Client: My starting design is this nanobody: QLQLVESGGGLVQAGGSMRLSCAASGTIIFMWMGWHRQAPGKQRELVAKIESRMPLYDDSVKGRFTISRDNTKNTVYLQMNSLKVEDTAVYYCAAGESVKGDWDYWGQGTQVTVSS
Its target is a DUF1311 domain-containing protein: MKLRFFILGLLICTNTTAAPNTSFEDEYYSLLEKFHIAQAQRDSFIKKNANKNLTSSQRKKLDSIECSYMQSELQYNEFLISRFKEYKTFMKRSGLVVAADKELIQMDIDSLKEEINGPNGKCK
How does it sit?

Consultant: CDR1 lies along the target helix bearing His36 and Ala40, while CDR3 meets target Asp26 and Tyr29. CDR2 reaches from target Phe35 and Glu73 to the loop around Val97. Numbering is sequential along each chain, not by an antibody scheme. All structures and binding effects here are computed, not measured.

Client: What does Lys49→Glu/Ser52→Asp/Leu56→Ala do in the binder?

Consultant: It is predicted to weaken binding. Originally, these CDR2 residues respectively graze target Leu96, rest on Phe35, and contact Met91 and Leu96. The mutant has no reliable pose, but alanine probably sacrifices hydrophobic packing, and aspartate may be costly to bury against an aromatic ring.

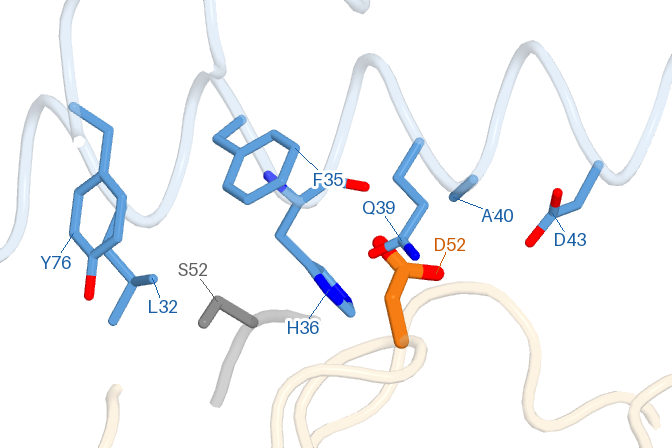
Ser52→Asp overlaid on the earlier pose near target Phe35 and Gln39, with the old side chain gray, the new orange and target residues blue. Only one of the repeated predictions is pictured each time, with dashes for its possible hydrogen bonds; a bond that most other predictions lack is treated as absent in the text.

Client: And Phe30→Tyr/Pro55→Ala/Val99→Thr?

Consultant: That combination is computed to be unfavorable. Binder Phe30 originally contacts target Ala40, Pro55 skims Ala99, and Val99 meets Tyr29. Adding hydroxyls at nonpolar contacts or loosening CDR2 could hurt, though the new placement is uncertain.

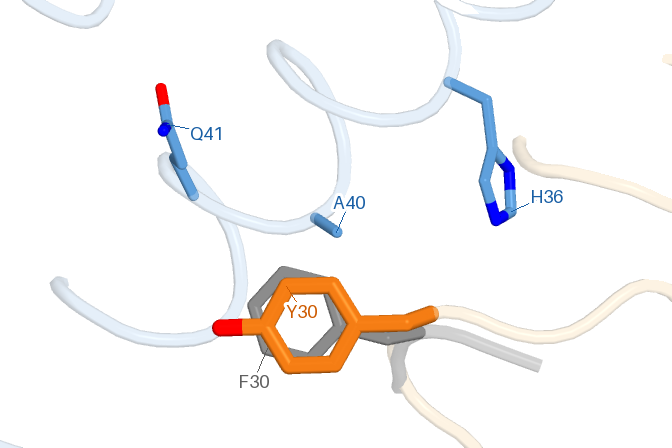
Phe30→Tyr overlaid near target His36, Ala40 and Gln41.

Client: What about Glu51→Phe/Ser52→Asn?

Consultant: Binding is predicted to weaken. Phenylalanine cannot reproduce binder Glu51's hydrogen bond to target Tyr28, and asparagine brings a larger polar group beside target Phe35. Without a dependable pose, either explanation is tentative.

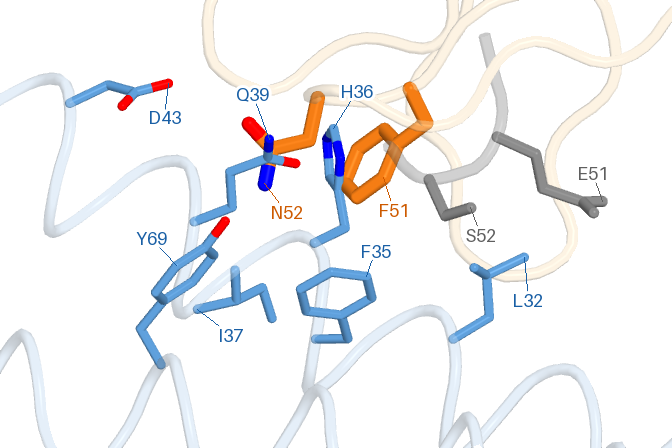
Glu51→Phe/Ser52→Asn overlaid near target Leu32 and Phe35.

Client: How does Asp58→Tyr/Lys100→Val fare?

Consultant: It is computed to be unfavorable. Binder Asp58 only brushes target Gly95 and Leu96, but Lys100 in CDR3 forms a salt bridge with target Asp26 and lies against Tyr29. Valine cannot keep that charge pair, a possible cost, although the mutant's contacts are unresolved.

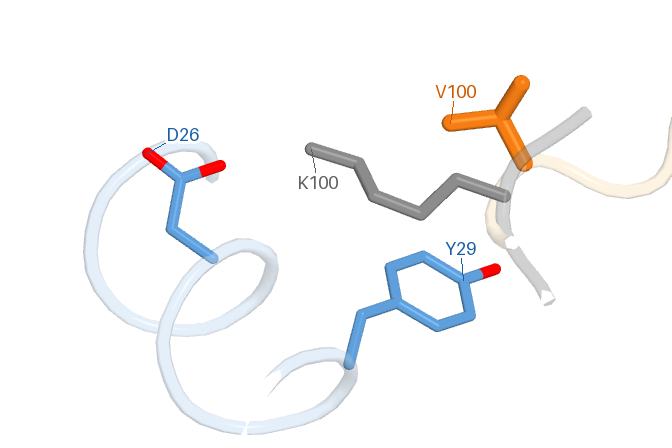
Lys100→Val overlaid near target Asp26 and Tyr29.

Client: And Glu51→Lys/Arg53→Ser/Lys100→Tyr?

Consultant: These edits are predicted to weaken binding. They replace the binder's polar partners for target Tyr28, Glu73 and Asp26. No trustworthy pose emerges, but reversing a charge and giving up salt bridges are plausible penalties.

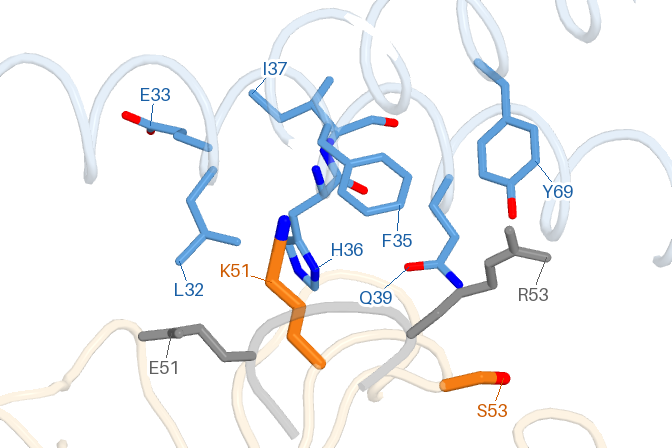
Glu51→Lys/Arg53→Ser overlaid near target Leu32, Phe35 and Tyr69.

Client: What happens with Met31→His/Val99→Trp/Lys100→Val?

Consultant: The result is computed to be unfavorable. Binder Met31 starts at the edge of target His36, while Val99 and Lys100 lean on target Tyr29. Tryptophan might crowd that spot as valine forfeits the salt bridge, but the new geometry is unclear.

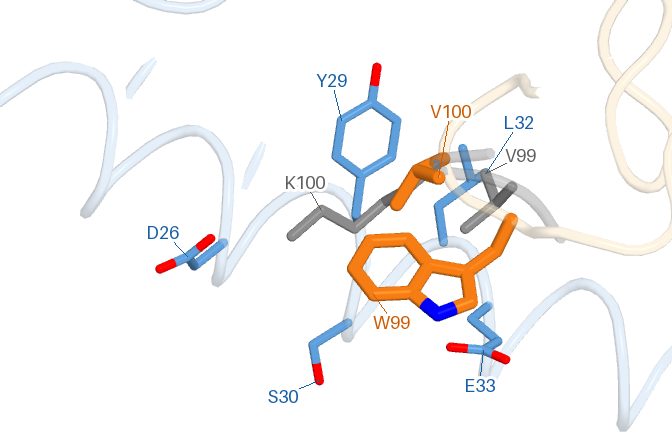
Val99→Trp/Lys100→Val overlaid near target Asp26, Tyr29 and Glu33.

Client: What about Ile29→Met/Ser52→Thr/Leu56→Ile?

Consultant: This mutant is predicted to weaken binding. Beforehand, binder Ile29 contacts target Ala40 and Ser44, Ser52 meets Phe35, and Leu56 meets Met91 and Leu96. The edits alter shape more than chemistry, and with no reliable pose, contacts do not explain the loss.

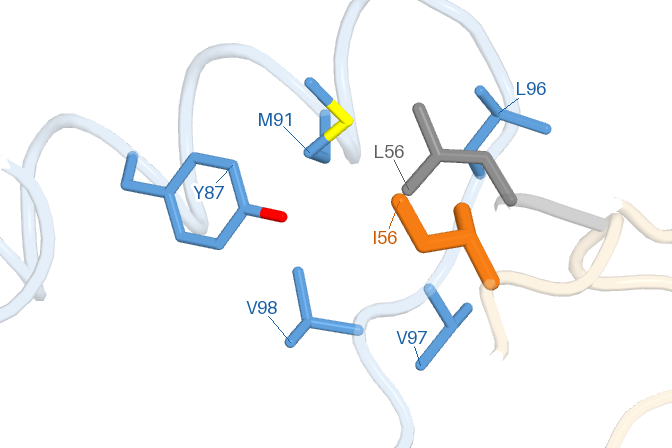
Leu56→Ile beside target Met91, Leu96 and Val98.

Client: And Glu51→Arg/Ser52→Thr/Leu56→Ser?

Consultant: Together they are computed to be unfavorable. Arginine reverses the charge beside target Tyr28, threonine adds a branch near Phe35, and serine offers little to hydrophobic Met91 and Leu96. These are inferences from the old contacts, since the mutant cannot be placed with confidence.

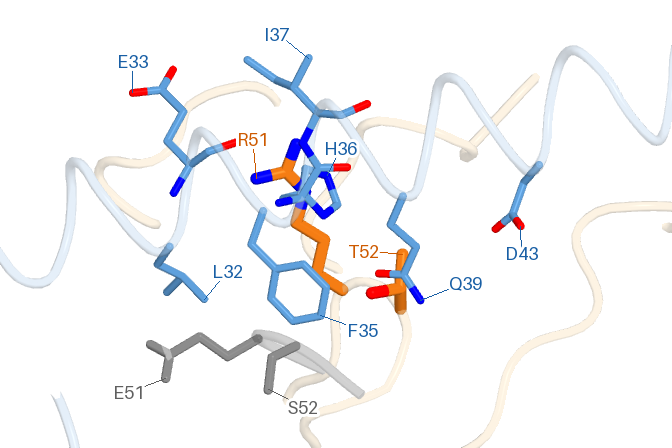
Glu51→Arg/Ser52→Thr overlaid near target Leu32 and Phe35.

Client: How about Arg53→Tyr/Met54→Leu/Asp58→Gln?

Consultant: Weaker binding is predicted. These CDR2 edits remove the charge paired with target Glu73, reshape the side chain on Ala100 and neutralize one near Gly95. Where the replacements settle is uncertain, so none can be singled out.

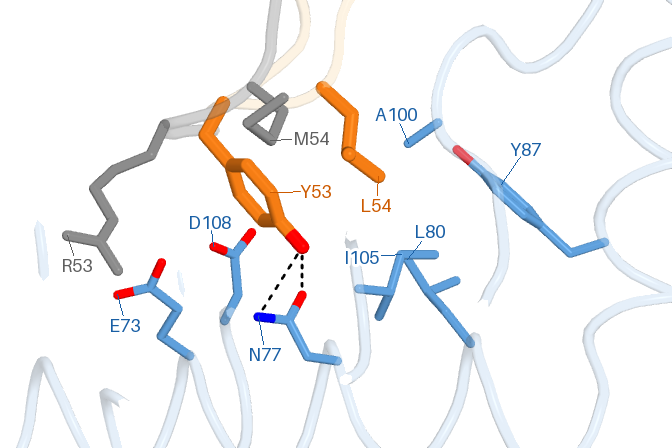
Arg53→Tyr/Met54→Leu beside target Glu73, Leu80 and Ala100.

Client: What does Met31→Pro/Trp32→Ile do?

Consultant: It is predicted to strengthen binding greatly, giving a new best design so far. In CDR1, Pro31 rests against target His36, which methionine only grazes. Ile32 keeps no steady contact, whereas tryptophan covers target Leu32, Glu33 and His36. Elsewhere, binder Ile29 gains a backbone hydrogen bond to target His36 and Leu56 reaches Val98, while Ile29 leaves target Ser44 and Phe30 leaves Ala40. A stiffer, less bulky loop may seat better, though the two edits' contributions cannot be separated.

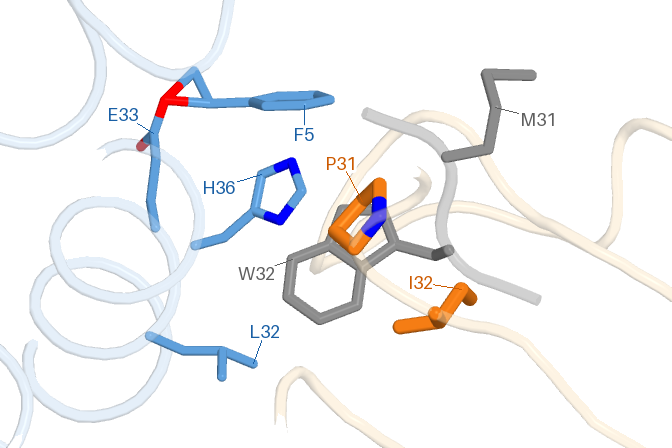
Met31→Pro/Trp32→Ile beside target Leu32, Glu33 and His36.

Client: On that design, what about Ile29→Leu/Arg53→Asn/Leu56→Ile?

Consultant: The set is computed to be favorable and carries forward. Leu29 keeps the backbone bond and trades target Ala40 for packing against His36, Gln39 and Asp43. Asn53 replaces the salt bridge to target Glu73 with a hydrogen bond, and Ile56 retains leucine's partners. Binder Pro55 and Asp59 gain backbone bonds to target Ala99 and Gly95, which may outweigh hydrogen bonds lost at target Val98 and Asp43.

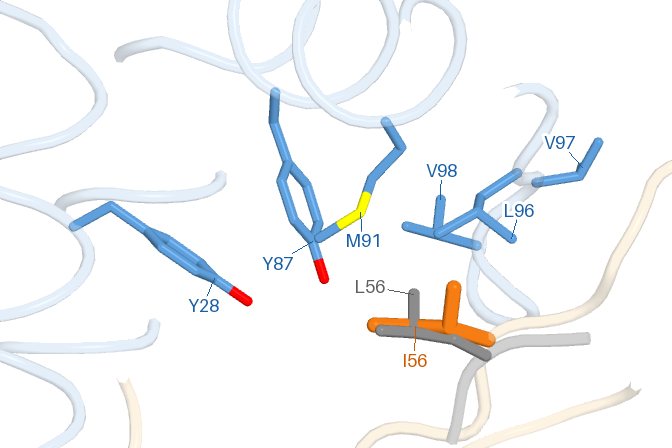
Leu56→Ile among target Tyr87, Met91, Leu96 and Val98.

Client: And Phe30→Ser/Pro31→Gly/Pro55→Ile?

Consultant: That is predicted to weaken binding sharply. Binder Phe30 hardly reaches target His36, but Pro31 sits against it, and Pro55 pairs backbones with target Ala99. Proline restricts backbone motion, so replacing both may loosen the loops, though no dependable pose shows this.

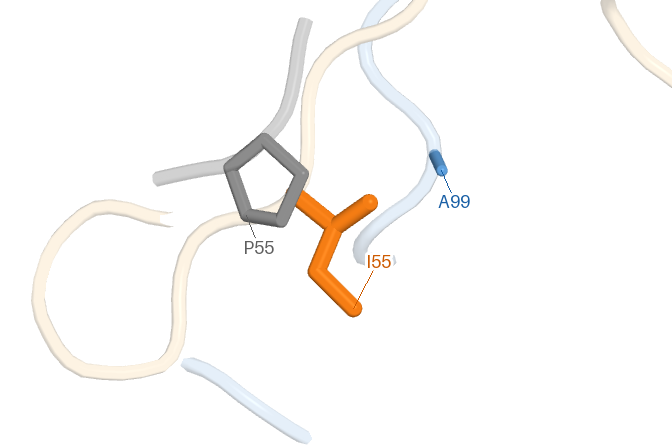
Pro55→Ile beside target Ala99.

Client: What of Pro31→Phe/Ser52→Asn/Pro55→Asn?

Consultant: It is computed to be strongly unfavorable. The same prolines go, along with binder Ser52, which here touches target Phe35 and hydrogen-bonds to Gln39. The new contacts are unresolved, but poor results with both tiny and large replacements for Pro31 would fit a need for backbone restraint.

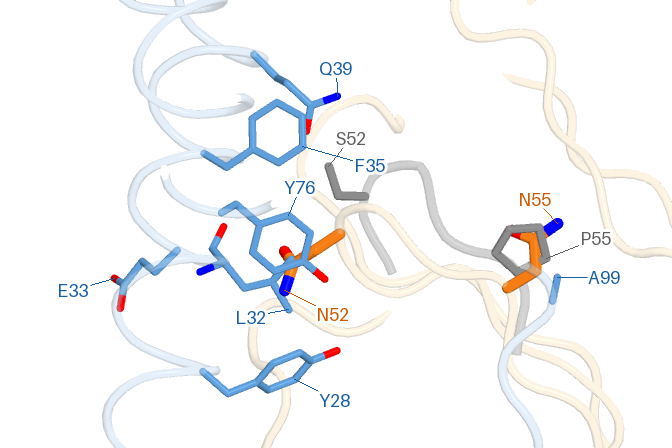
Ser52→Asn/Pro55→Asn overlaid near target Phe35, Gln39 and Ala99.

Client: How does Ser52→Val/Ile56→Leu/Gly96→Gln fare?

Consultant: Binding is predicted to strengthen, making this the best design so far. Val52 gives up serine's bond to target Gln39 but nestles against Phe35, Glu73 and Tyr76, suggesting that this partly aromatic site suits a small hydrophobe. Leu56 keeps the same partners, and binder position 96 in CDR3 has no stable contact before or after. Binder Pro31 gains target Phe35 and Met54 gains Leu80, although Glu51 loses its packing against target Leu32.

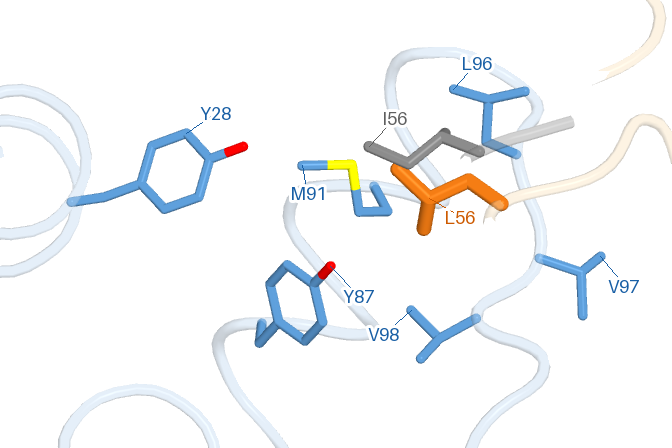
Ile56→Leu beside target Met91, Leu96 and Val98.

Client: From there, what about Asn53→Tyr/Glu97→Ser/Lys100→Phe?

Consultant: This mutant is computed to be highly unfavorable. The binder shifts: Tyr53 bonds to the backbone of target Ser94 in place of Glu73, and Ser97 skims target Ala99 rather than His36. Phe100 leaves target Tyr29 for Phe35, Glu73 and Tyr76. That is Val52's patch, so the new ring may compete with CDR2.

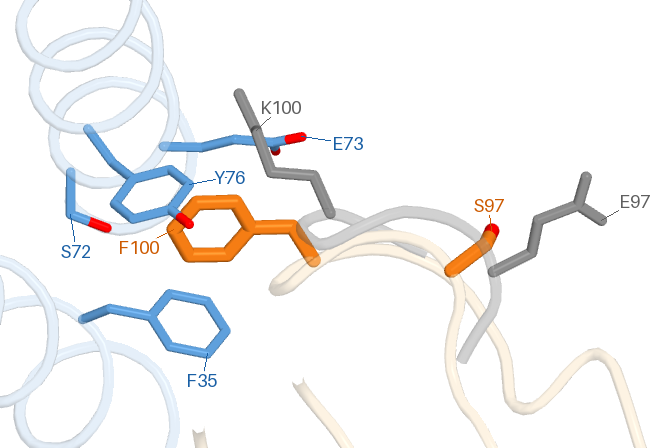
Glu97→Ser/Lys100→Phe near target Phe35, Glu73 and Tyr76, with the old binder overlaid on the new pose.

Client: And Leu29→Ile/Ile32→Val/Leu56→Pro?

Consultant: Those edits are predicted to weaken binding greatly. Binder Leu29 and Ile32 now make only glancing contacts, whereas Leu56 lies against target Met91, Leu96 and Val98. Proline could shrink that contact and distort the neighboring backbone pairing, although the mutant's placement is uncertain.

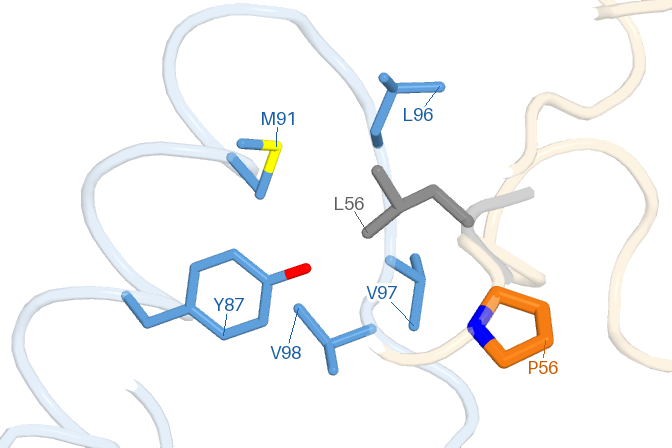
Leu56→Pro overlaid near target Met91, Leu96 and Val98.

Client: What about Leu29→Ile/Leu56→Phe?

Consultant: The pair is computed to be strongly unfavorable. Ile29 remains peripheral, while Phe56 keeps leucine's partners and adds target Tyr87. Despite some gains elsewhere, binder Phe30, Pro31 and Val52 lose target His36, Phe35 and Glu73, respectively. The larger ring may nudge the binder out of its seat, though the contacts do not clearly explain so large a loss.

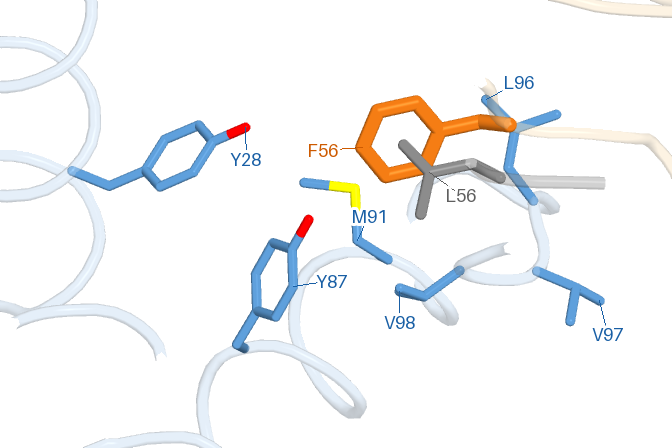
Leu56→Phe beside target Tyr87, Met91 and Leu96.

Client: Which design comes out best overall?

Consultant: Binding is predicted to be far stronger than at the start for this one: QLQLVESGGGLVQAGGSMRLSCAASGTILFPIMGWHRQAPGKQRELVAKIEVNMPLYDDSVKGRFTISRDNTKNTVYLQMNSLKVEDTAVYYCAAQESVKGDWDYWGQGTQVTVSS
It carries Ile29→Leu/Met31→Pro/Trp32→Ile/Ser52→Val/Arg53→Asn/Gly96→Gln, and its interface is modelled with confidence.

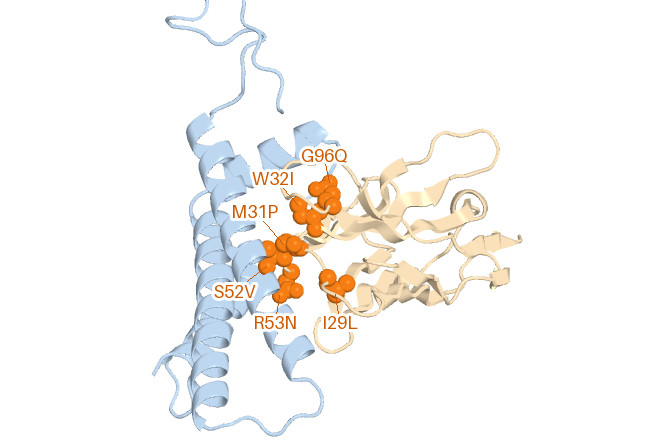
The whole final complex, with the target pale blue, the binder pale orange and side chains differing from the start as orange spheres.

Client: So what does this target want from a binder?

Consultant: The predictions favor a compact CDR1, with Pro31 against target Phe35 and His36 and isoleucine following it. In CDR2, they favor small, hydrophobic Val52 by target Phe35 and Tyr76, flanked by hydrogen-bonding Glu51 and Asn53 for target Tyr28 and Glu73. Binder Met54 supplies nonpolar contact with target Leu80 and Ile105, while leucine or isoleucine at 56 fits target Met91, Leu96 and Val98. Binder Pro55 and Tyr57 pair backbones with that target loop, and Lys100 rests on target Tyr29.

Because the edits come in groups, the warnings apply to combinations. The predictions disfavor those that remove both prolines, replace binder Glu51 or Lys100, or put a tiny, polar, proline or aromatic residue at binder position 56.